Design review of an antibody Fv against a YCII-related domain-containing protein

The target is a YCII-related domain-containing protein from Burkholderiales: MTYLIDCLYRPGGAEERLALRREHIHHMLQWLDRTVFGAALLGPDGGQPKGMVVALNVASEAEARRFVADEPYSRAGLFATVSVDALAQVTPPYTGDVLARALQDCG

The starting Fv, numbered sequentially along each chain: VH: QVQLVQSGAEVKKPGSSVKVSCKASGYILIISDSHWVRQAPGQGLEWIGVIDIELGNAAYNQKFKGRATITADKSTSTAYMELSSLRSEDTAVYYCARELVVTKKSITLKEVWGQGTLVTVSS VL: QIQLTQSPSSLSASVGDRVTITCSASSSKYAIYWYQQKPGKAPKAWIYKTSNLESGVPSRFSGSGSGTDYTLTISSLQPEDFATYYCQQDGIGLNTFGGGTKVEIK

All structures and effects described here are computational predictions, not experimental measurements.

The first candidate changes light-chain Tyr33 to Asn in CDR-L1, where the tyrosine lies against target Arg22. Predicted affinity falls relative to the starting design, which remains the parent. The asparagine makes no steady contact, and Arg22 loses its bonds to light-chain Gln88 and Asp90. The ring probably helps hold the arginine among its polar partners.

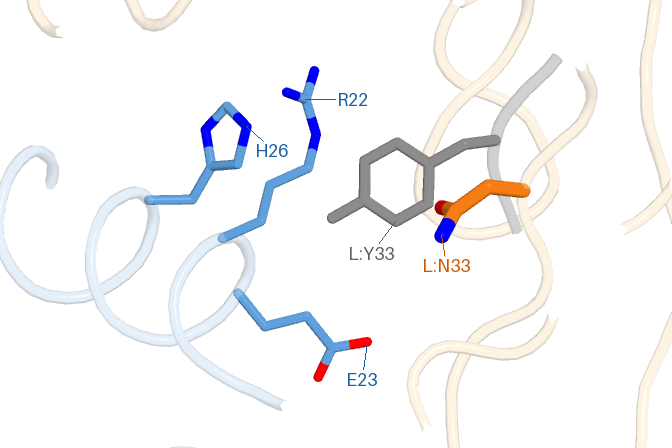
Light-chain Tyr33 to Asn, with the old side chain gray, the new one orange, and target Arg22, Glu23 and His26 blue. Throughout, dashed lines are the polar contacts of just the one model drawn; the text counts only contacts that most of the models share.

Light-chain Asp90 to Ser replaces a CDR-L3 residue that forms a salt bridge with target Arg22 and touches target Ala19 and the like-charged Glu23. The change is predicted to improve binding, and this candidate becomes the parent. Serine hydrogen-bonds to Arg22, Glu23 and the Ala19 backbone. A neutral hydroxyl can serve both adjacent charges, so relief of repulsion likely outweighs the lost salt bridge.

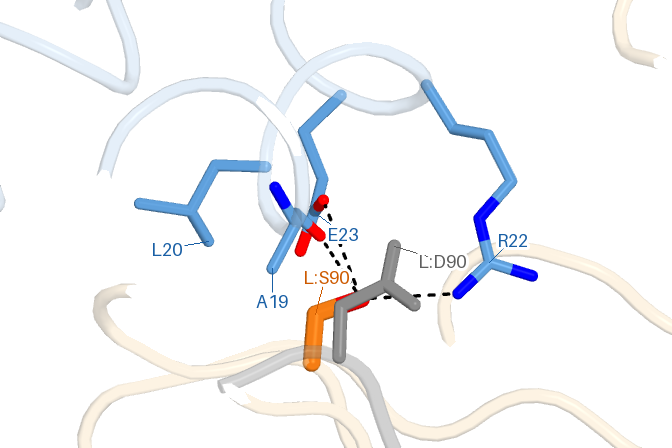
Light-chain Asp90 to Ser beside target Ala19, Arg22 and Glu23.

Heavy-chain Leu55 to Phe alters a CDR-H2 residue resting on target Leu42 and Pro49. In silico it looks like an upgrade, and it is carried forward. Phenylalanine keeps both contacts, and its backbone hydrogen-bonds to target Gln48. The broader ring may cover this nonpolar patch more fully.

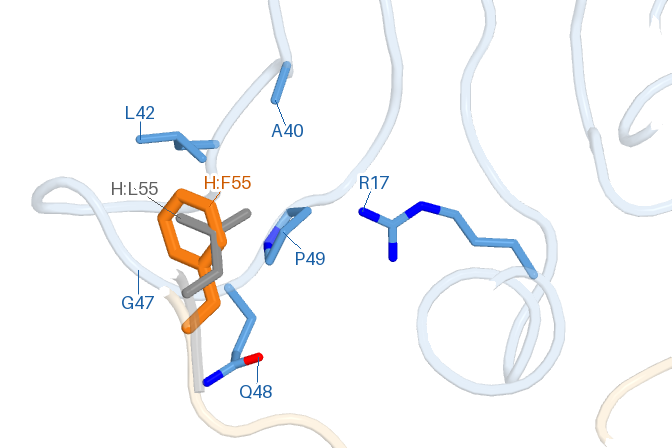
Heavy-chain Leu55 to Phe beside target Leu42, Gln48 and Pro49.

The next candidate combines heavy-chain Ile31 to Asn, heavy-chain Thr103 to Leu and light-chain Ser90 to Asp. The isoleucine, in CDR-H1, touches target Arg21 and Ile25; the threonine, in CDR-H3, has no steady contact; the serine bonds to target Ala19, Arg22 and Glu23. Expected binding is greatly diminished, and the parent stays. Neither new heavy-chain residue engages the target, and the aspartate again crowds Glu23 with negative charge. The earlier single change implicates that repulsion, though lost isoleucine packing may add to it.

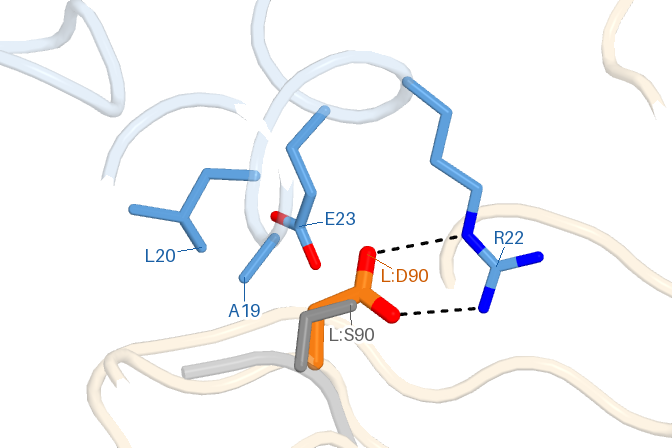
Light-chain Ser90 to Asp beside target Ala19, Arg22 and Glu23.

Heavy-chain Asp52 to Pro and Ala59 to Leu, both in CDR-H2, come with light-chain Ile92 to Phe in CDR-L3. On the target, the aspartate pairs with Arg17 and Arg21 and touches Leu18, the alanine meets Glu15, and the isoleucine meets Glu16 and Ala76. Predicted affinity drops far below the parent's. Proline retains only Leu18, leucine adds a Leu18 contact, and phenylalanine finds no steady partner. Losing the salt bridges is a plausible cause, but the three changes cannot be separated.

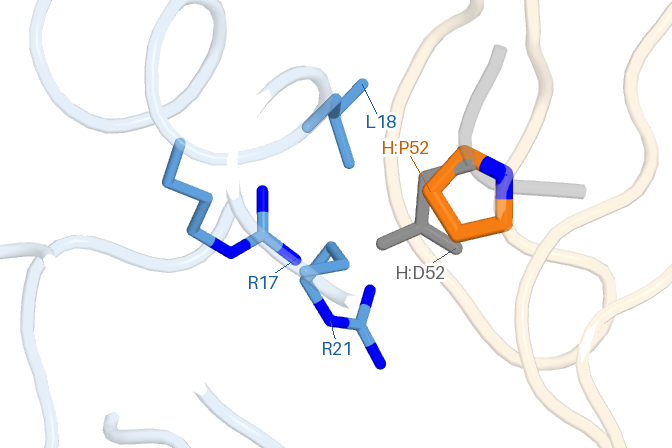
Heavy-chain Asp52 to Pro beside target Arg17, Leu18 and Arg21.

Heavy-chain Ile30 to Thr changes a CDR-H1 residue with no lasting target contact. It has essentially no effect on modelled binding and is not kept. Threonine also stays clear of the target, which probably explains the indifference.

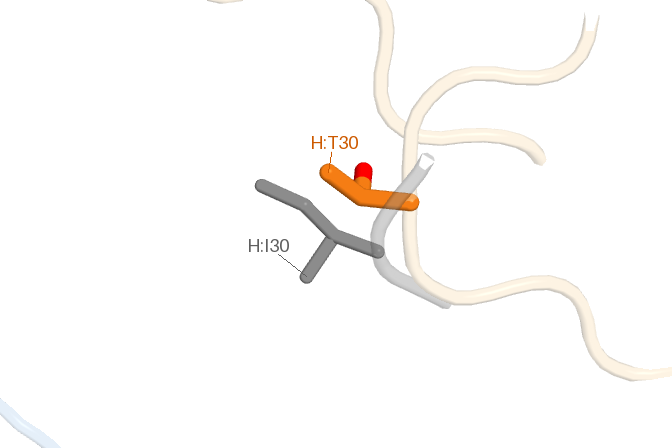
Heavy-chain Ile30 to Thr, with no target residue near enough to draw.

Light-chain Tyr33 to Lys replaces a ring that, in this parent, lies against target Arg22 and Glu23 and hydrogen-bonds to the latter. Computationally this is a large downgrade. Lysine puts a positive charge beside Arg22, gives up Glu23, and the bond from light-chain Gln88 to Arg22 disappears. Repulsion likely compounds the loss of the ring.

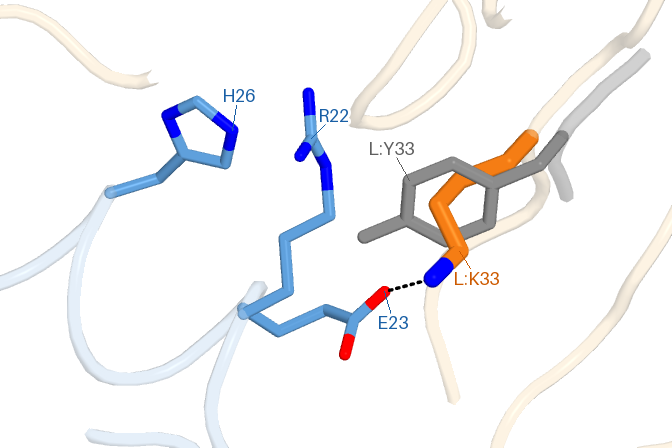
Light-chain Tyr33 to Lys beside target Arg22, Glu23 and His26.

Another candidate joins heavy-chain Ile31 to Trp, heavy-chain Asn57 to Lys in CDR-H2 and light-chain Gly93 to Arg in CDR-L3. On the target, the isoleucine touches Arg21 and Ile25, the asparagine bonds to the Ala14 backbone and meets Glu15 and Gln48, and the glycine shares a backbone hydrogen bond with Glu16. Binding is expected to diminish, so the parent stands. Tryptophan keeps the isoleucine's contacts, while lysine and arginine form salt bridges with Glu15 and Glu16 respectively. These may not repay the two lost bonds to the target backbone, though no single change can be blamed.

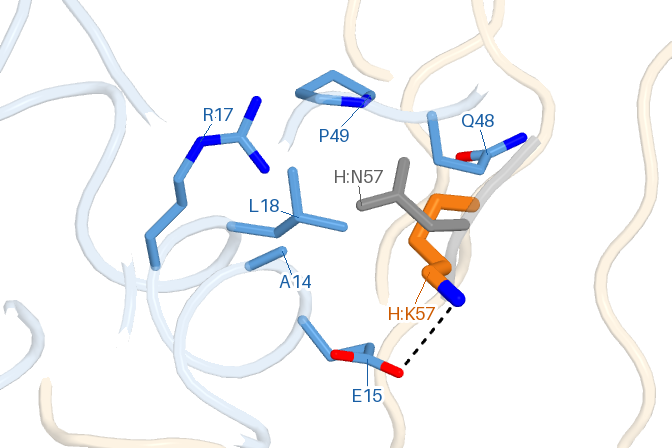
Heavy-chain Asn57 to Lys beside target Ala14, Glu15, Leu18 and Gln48.

Light-chain Ala31 to Asn enlarges a CDR-L1 residue touching target Glu23. Predicted affinity roughly matches the parent's, and alanine stays. Asparagine adds a hydrogen bond to Glu23, perhaps offset by the loss of heavy-chain contacts with target Ala14 and Glu15.

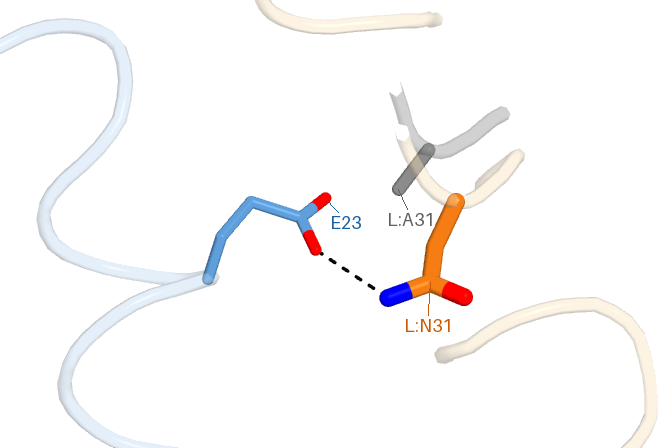
Light-chain Ala31 to Asn beside target Glu23.

Heavy-chain Val50 to Met lengthens a CDR-H2 side chain seated against target Leu18. It greatly weakens predicted binding. Methionine still touches Leu18, but heavy-chain Asp52 no longer does, and heavy-chain Asn57 trades target Ala14 and Glu15 for Arg17 and Leu18. The rearrangement suggests there is room only for a compact residue.

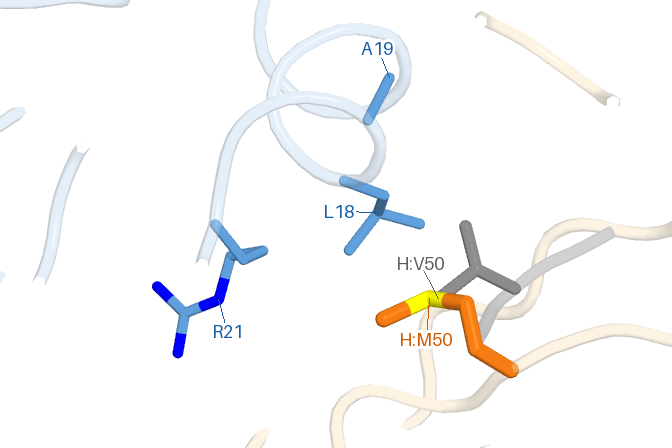
Heavy-chain Val50 to Met beside target Leu18, Ala19 and Arg21.

Heavy-chain Leu29 to Ser and Asp52 to Glu are tried with light-chain Asn95 to Trp. The leucine, in CDR-H1, has no steady contact; the aspartate pairs with target Arg17 and Arg21; the asparagine, in CDR-L3, only grazes target Ala19 and Arg22. In silico the set looks like an upgrade, and all three enter the parent. Serine makes no steady contact, glutamate keeps both salt bridges, and tryptophan presses against Ala19 and Arg22 while hydrogen-bonding to the Ala19 backbone. Heavy-chain Glu99 loses its salt bridge to Arg22. Better filling by tryptophan is a reasonable explanation, but no candidate isolates it.

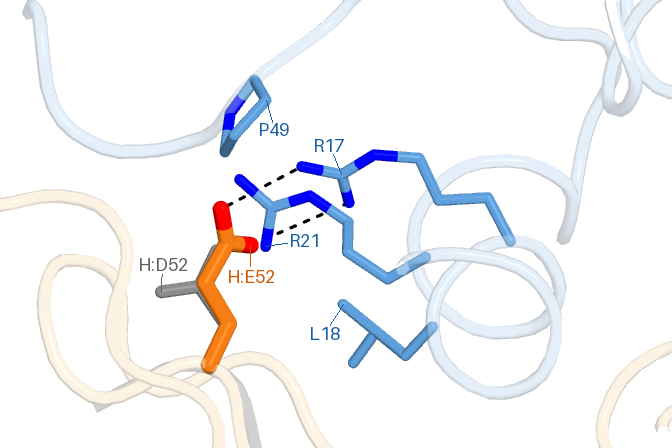
Heavy-chain Asp52 to Glu beside target Arg17, Leu18 and Arg21.

Heavy-chain Glu52 to Trp replaces the acid that now bridges target Arg17 and Arg21 and touches Leu18. Expected binding is sharply diminished, and glutamate stays. Tryptophan contacts Leu18 and bonds to its backbone, but both salt bridges go and the Fv shifts, taking heavy-chain Val50 off Leu18 and heavy-chain Phe55 off target Leu42. Excess bulk and lost charge probably both contribute.

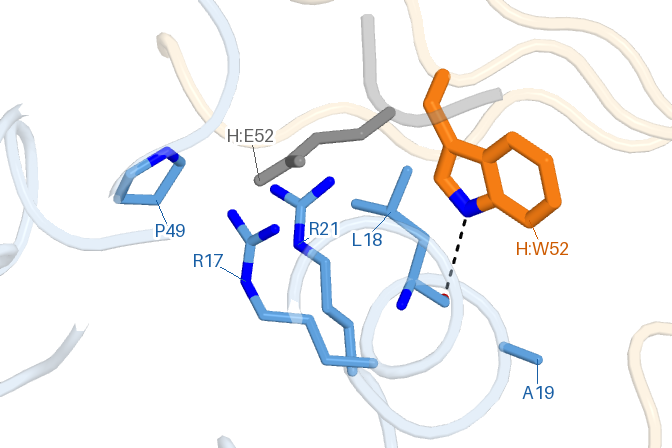
Heavy-chain Glu52 to Trp beside target Arg17, Leu18 and Arg21.

Heavy-chain Asp33 to Leu changes a CDR-H1 residue salt-bridged to target Arg21. Computed affinity is about level with the parent's, and the change is not adopted. Leucine lies against target Leu18 and Arg21. Heavy-chain Glu52 also loses its bridge to Arg21, while heavy-chain Ile31 gains a backbone hydrogen bond to it and heavy-chain Glu99 pairs with target Arg22 again. Other contacts can apparently substitute for charge pairing at Arg21.

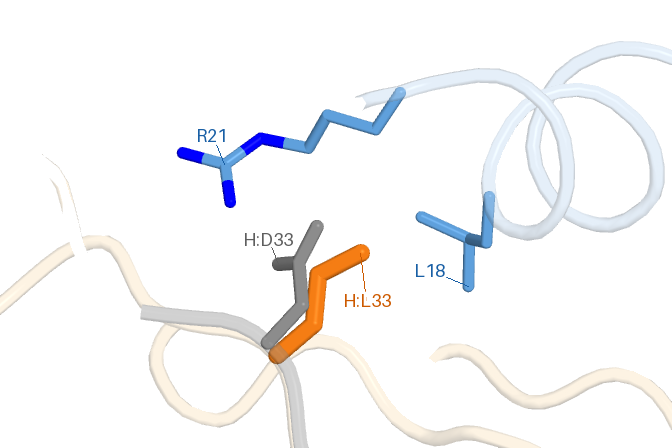
Heavy-chain Asp33 to Leu beside target Leu18 and Arg21.

Heavy-chain Asn57 to Gln is combined with light-chain Tyr30 to Arg in CDR-L1 and light-chain Leu94 to Ser in CDR-L3. On the target, the asparagine now bonds to Gln48, the tyrosine rests on Leu20, and the leucine brushes Ala19. Together they have no clear effect on predicted binding, and none is kept. Glutamine reaches target Ala14 and Leu18, while arginine and serine make only glancing contact. Small gains and losses may cancel.

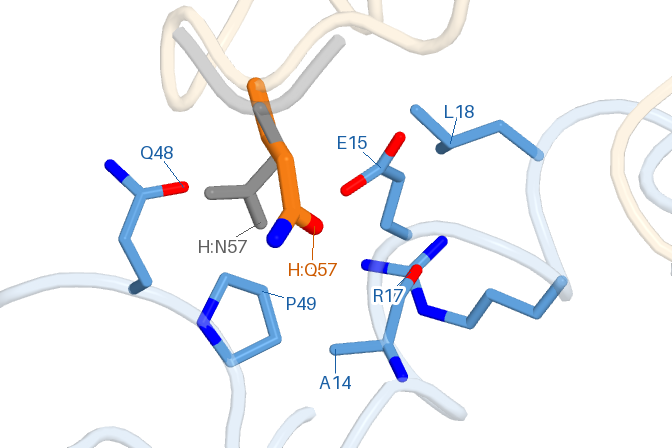
Heavy-chain Asn57 to Gln beside target Ala14, Leu18 and Gln48.

Light-chain Tyr33 to Arg exchanges the ring lying against target Arg22 and Glu23 for a long basic side chain. The computed result is a downgrade. The new arginine forms a salt bridge with Glu23 but sits close to Arg22, which loses hydrogen bonds to light-chain Tyr35, Gln88 and Ser90 while pairing with light-chain Glu54. As with asparagine and lysine, disruption around Arg22 is the likely cost.

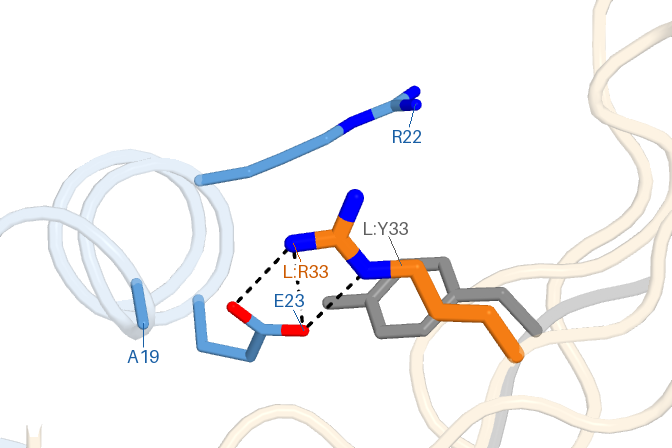
Light-chain Tyr33 to Arg beside target Ala19, Arg22 and Glu23.

Heavy-chain Asn57 to Gln is also tried alone, replacing the residue bonded to target Gln48. Expected binding is essentially unaltered, so asparagine stays. Glutamine swaps that bond for packing against target Ala14, Glu15 and Leu18, seemingly an even trade.

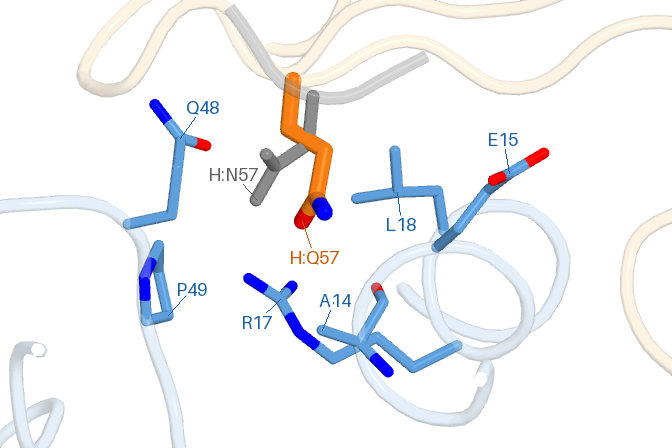
Heavy-chain Asn57 to Gln beside target Ala14, Glu15, Leu18 and Gln48.

Light-chain Ile92 to Val shortens a side chain touching target Glu16 and Ala76. Predicted affinity is close to that of the parent, which is retained. Valine keeps Glu16 and loses Ala76, suggesting that the latter contact contributes little.

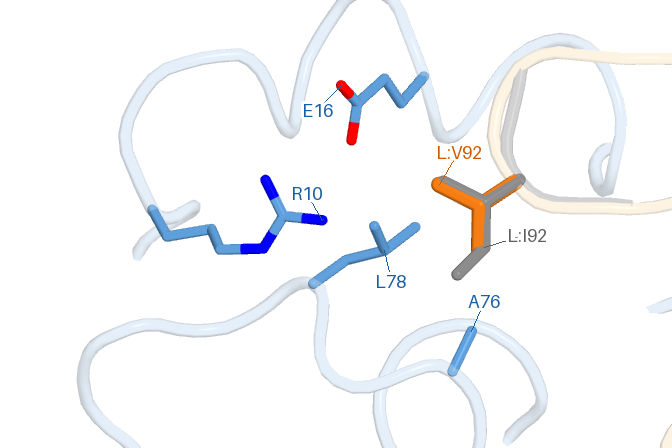
Light-chain Ile92 to Val beside target Glu16, Ala76 and Leu78.

The best design carries heavy-chain Leu29 to Ser, Asp52 to Glu and Leu55 to Phe, with light-chain Asp90 to Ser and Asn95 to Trp. It is predicted to bind far better than the starting Fv, and its interface is modelled with confidence.

Its sequence: VH: QVQLVQSGAEVKKPGSSVKVSCKASGYISIISDSHWVRQAPGQGLEWIGVIEIEFGNAAYNQKFKGRATITADKSTSTAYMELSSLRSEDTAVYYCARELVVTKKSITLKEVWGQGTLVTVSS VL: QIQLTQSPSSLSASVGDRVTITCSASSSKYAIYWYQQKPGKAPKAWIYKTSNLESGVPSRFSGSGSGTDYTLTISSLQPEDFATYYCQQSGIGLWTFGGGTKVEIK

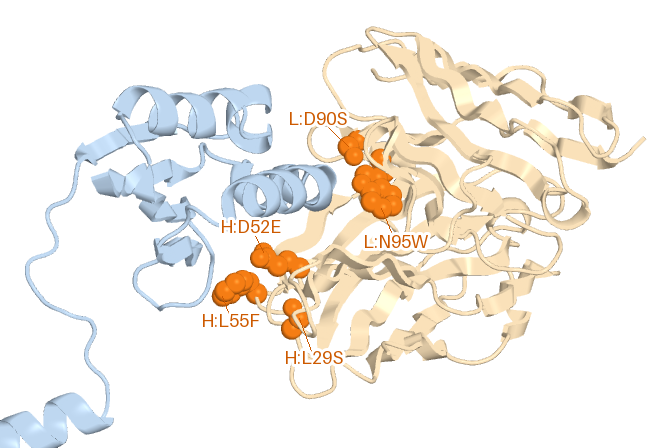
The final complex, with the target pale blue, the binder pale orange and side chains that differ from the start as orange spheres.

The predictions favor a binder that encloses target Arg22 while accommodating neighboring Glu23. That means an aromatic ring at light-chain Tyr33 and a small neutral hydroxyl at light-chain Ser90, supported by hydrogen bonds from light-chain Tyr35 and Gln88 and a salt bridge from heavy-chain Glu111. Light-chain Trp95 adds packing there, although its benefit is seen only in combination.

On the heavy chain, they favor compact Val50 against target Leu18, an acid at position 52 facing target Arg17 and Arg21, and aromatic Phe55 over target Leu42 and Pro49. Nonpolar heavy-chain Val101, Ile107 and Leu109 cover the target helix around Ile25 and Leu29, but remain untested. Heavy-chain positions 30, 33 and 57 and light-chain positions 31 and 92 tolerate the single changes tried.

The changes to avoid, by these predictions, are an acid at light-chain position 90, a basic or short polar residue in place of light-chain Tyr33, a longer side chain at heavy-chain position 50, and a bulky neutral one at heavy-chain position 52. A new salt bridge is a poor guide to predicted binding when existing hydrogen bonds are lost with it.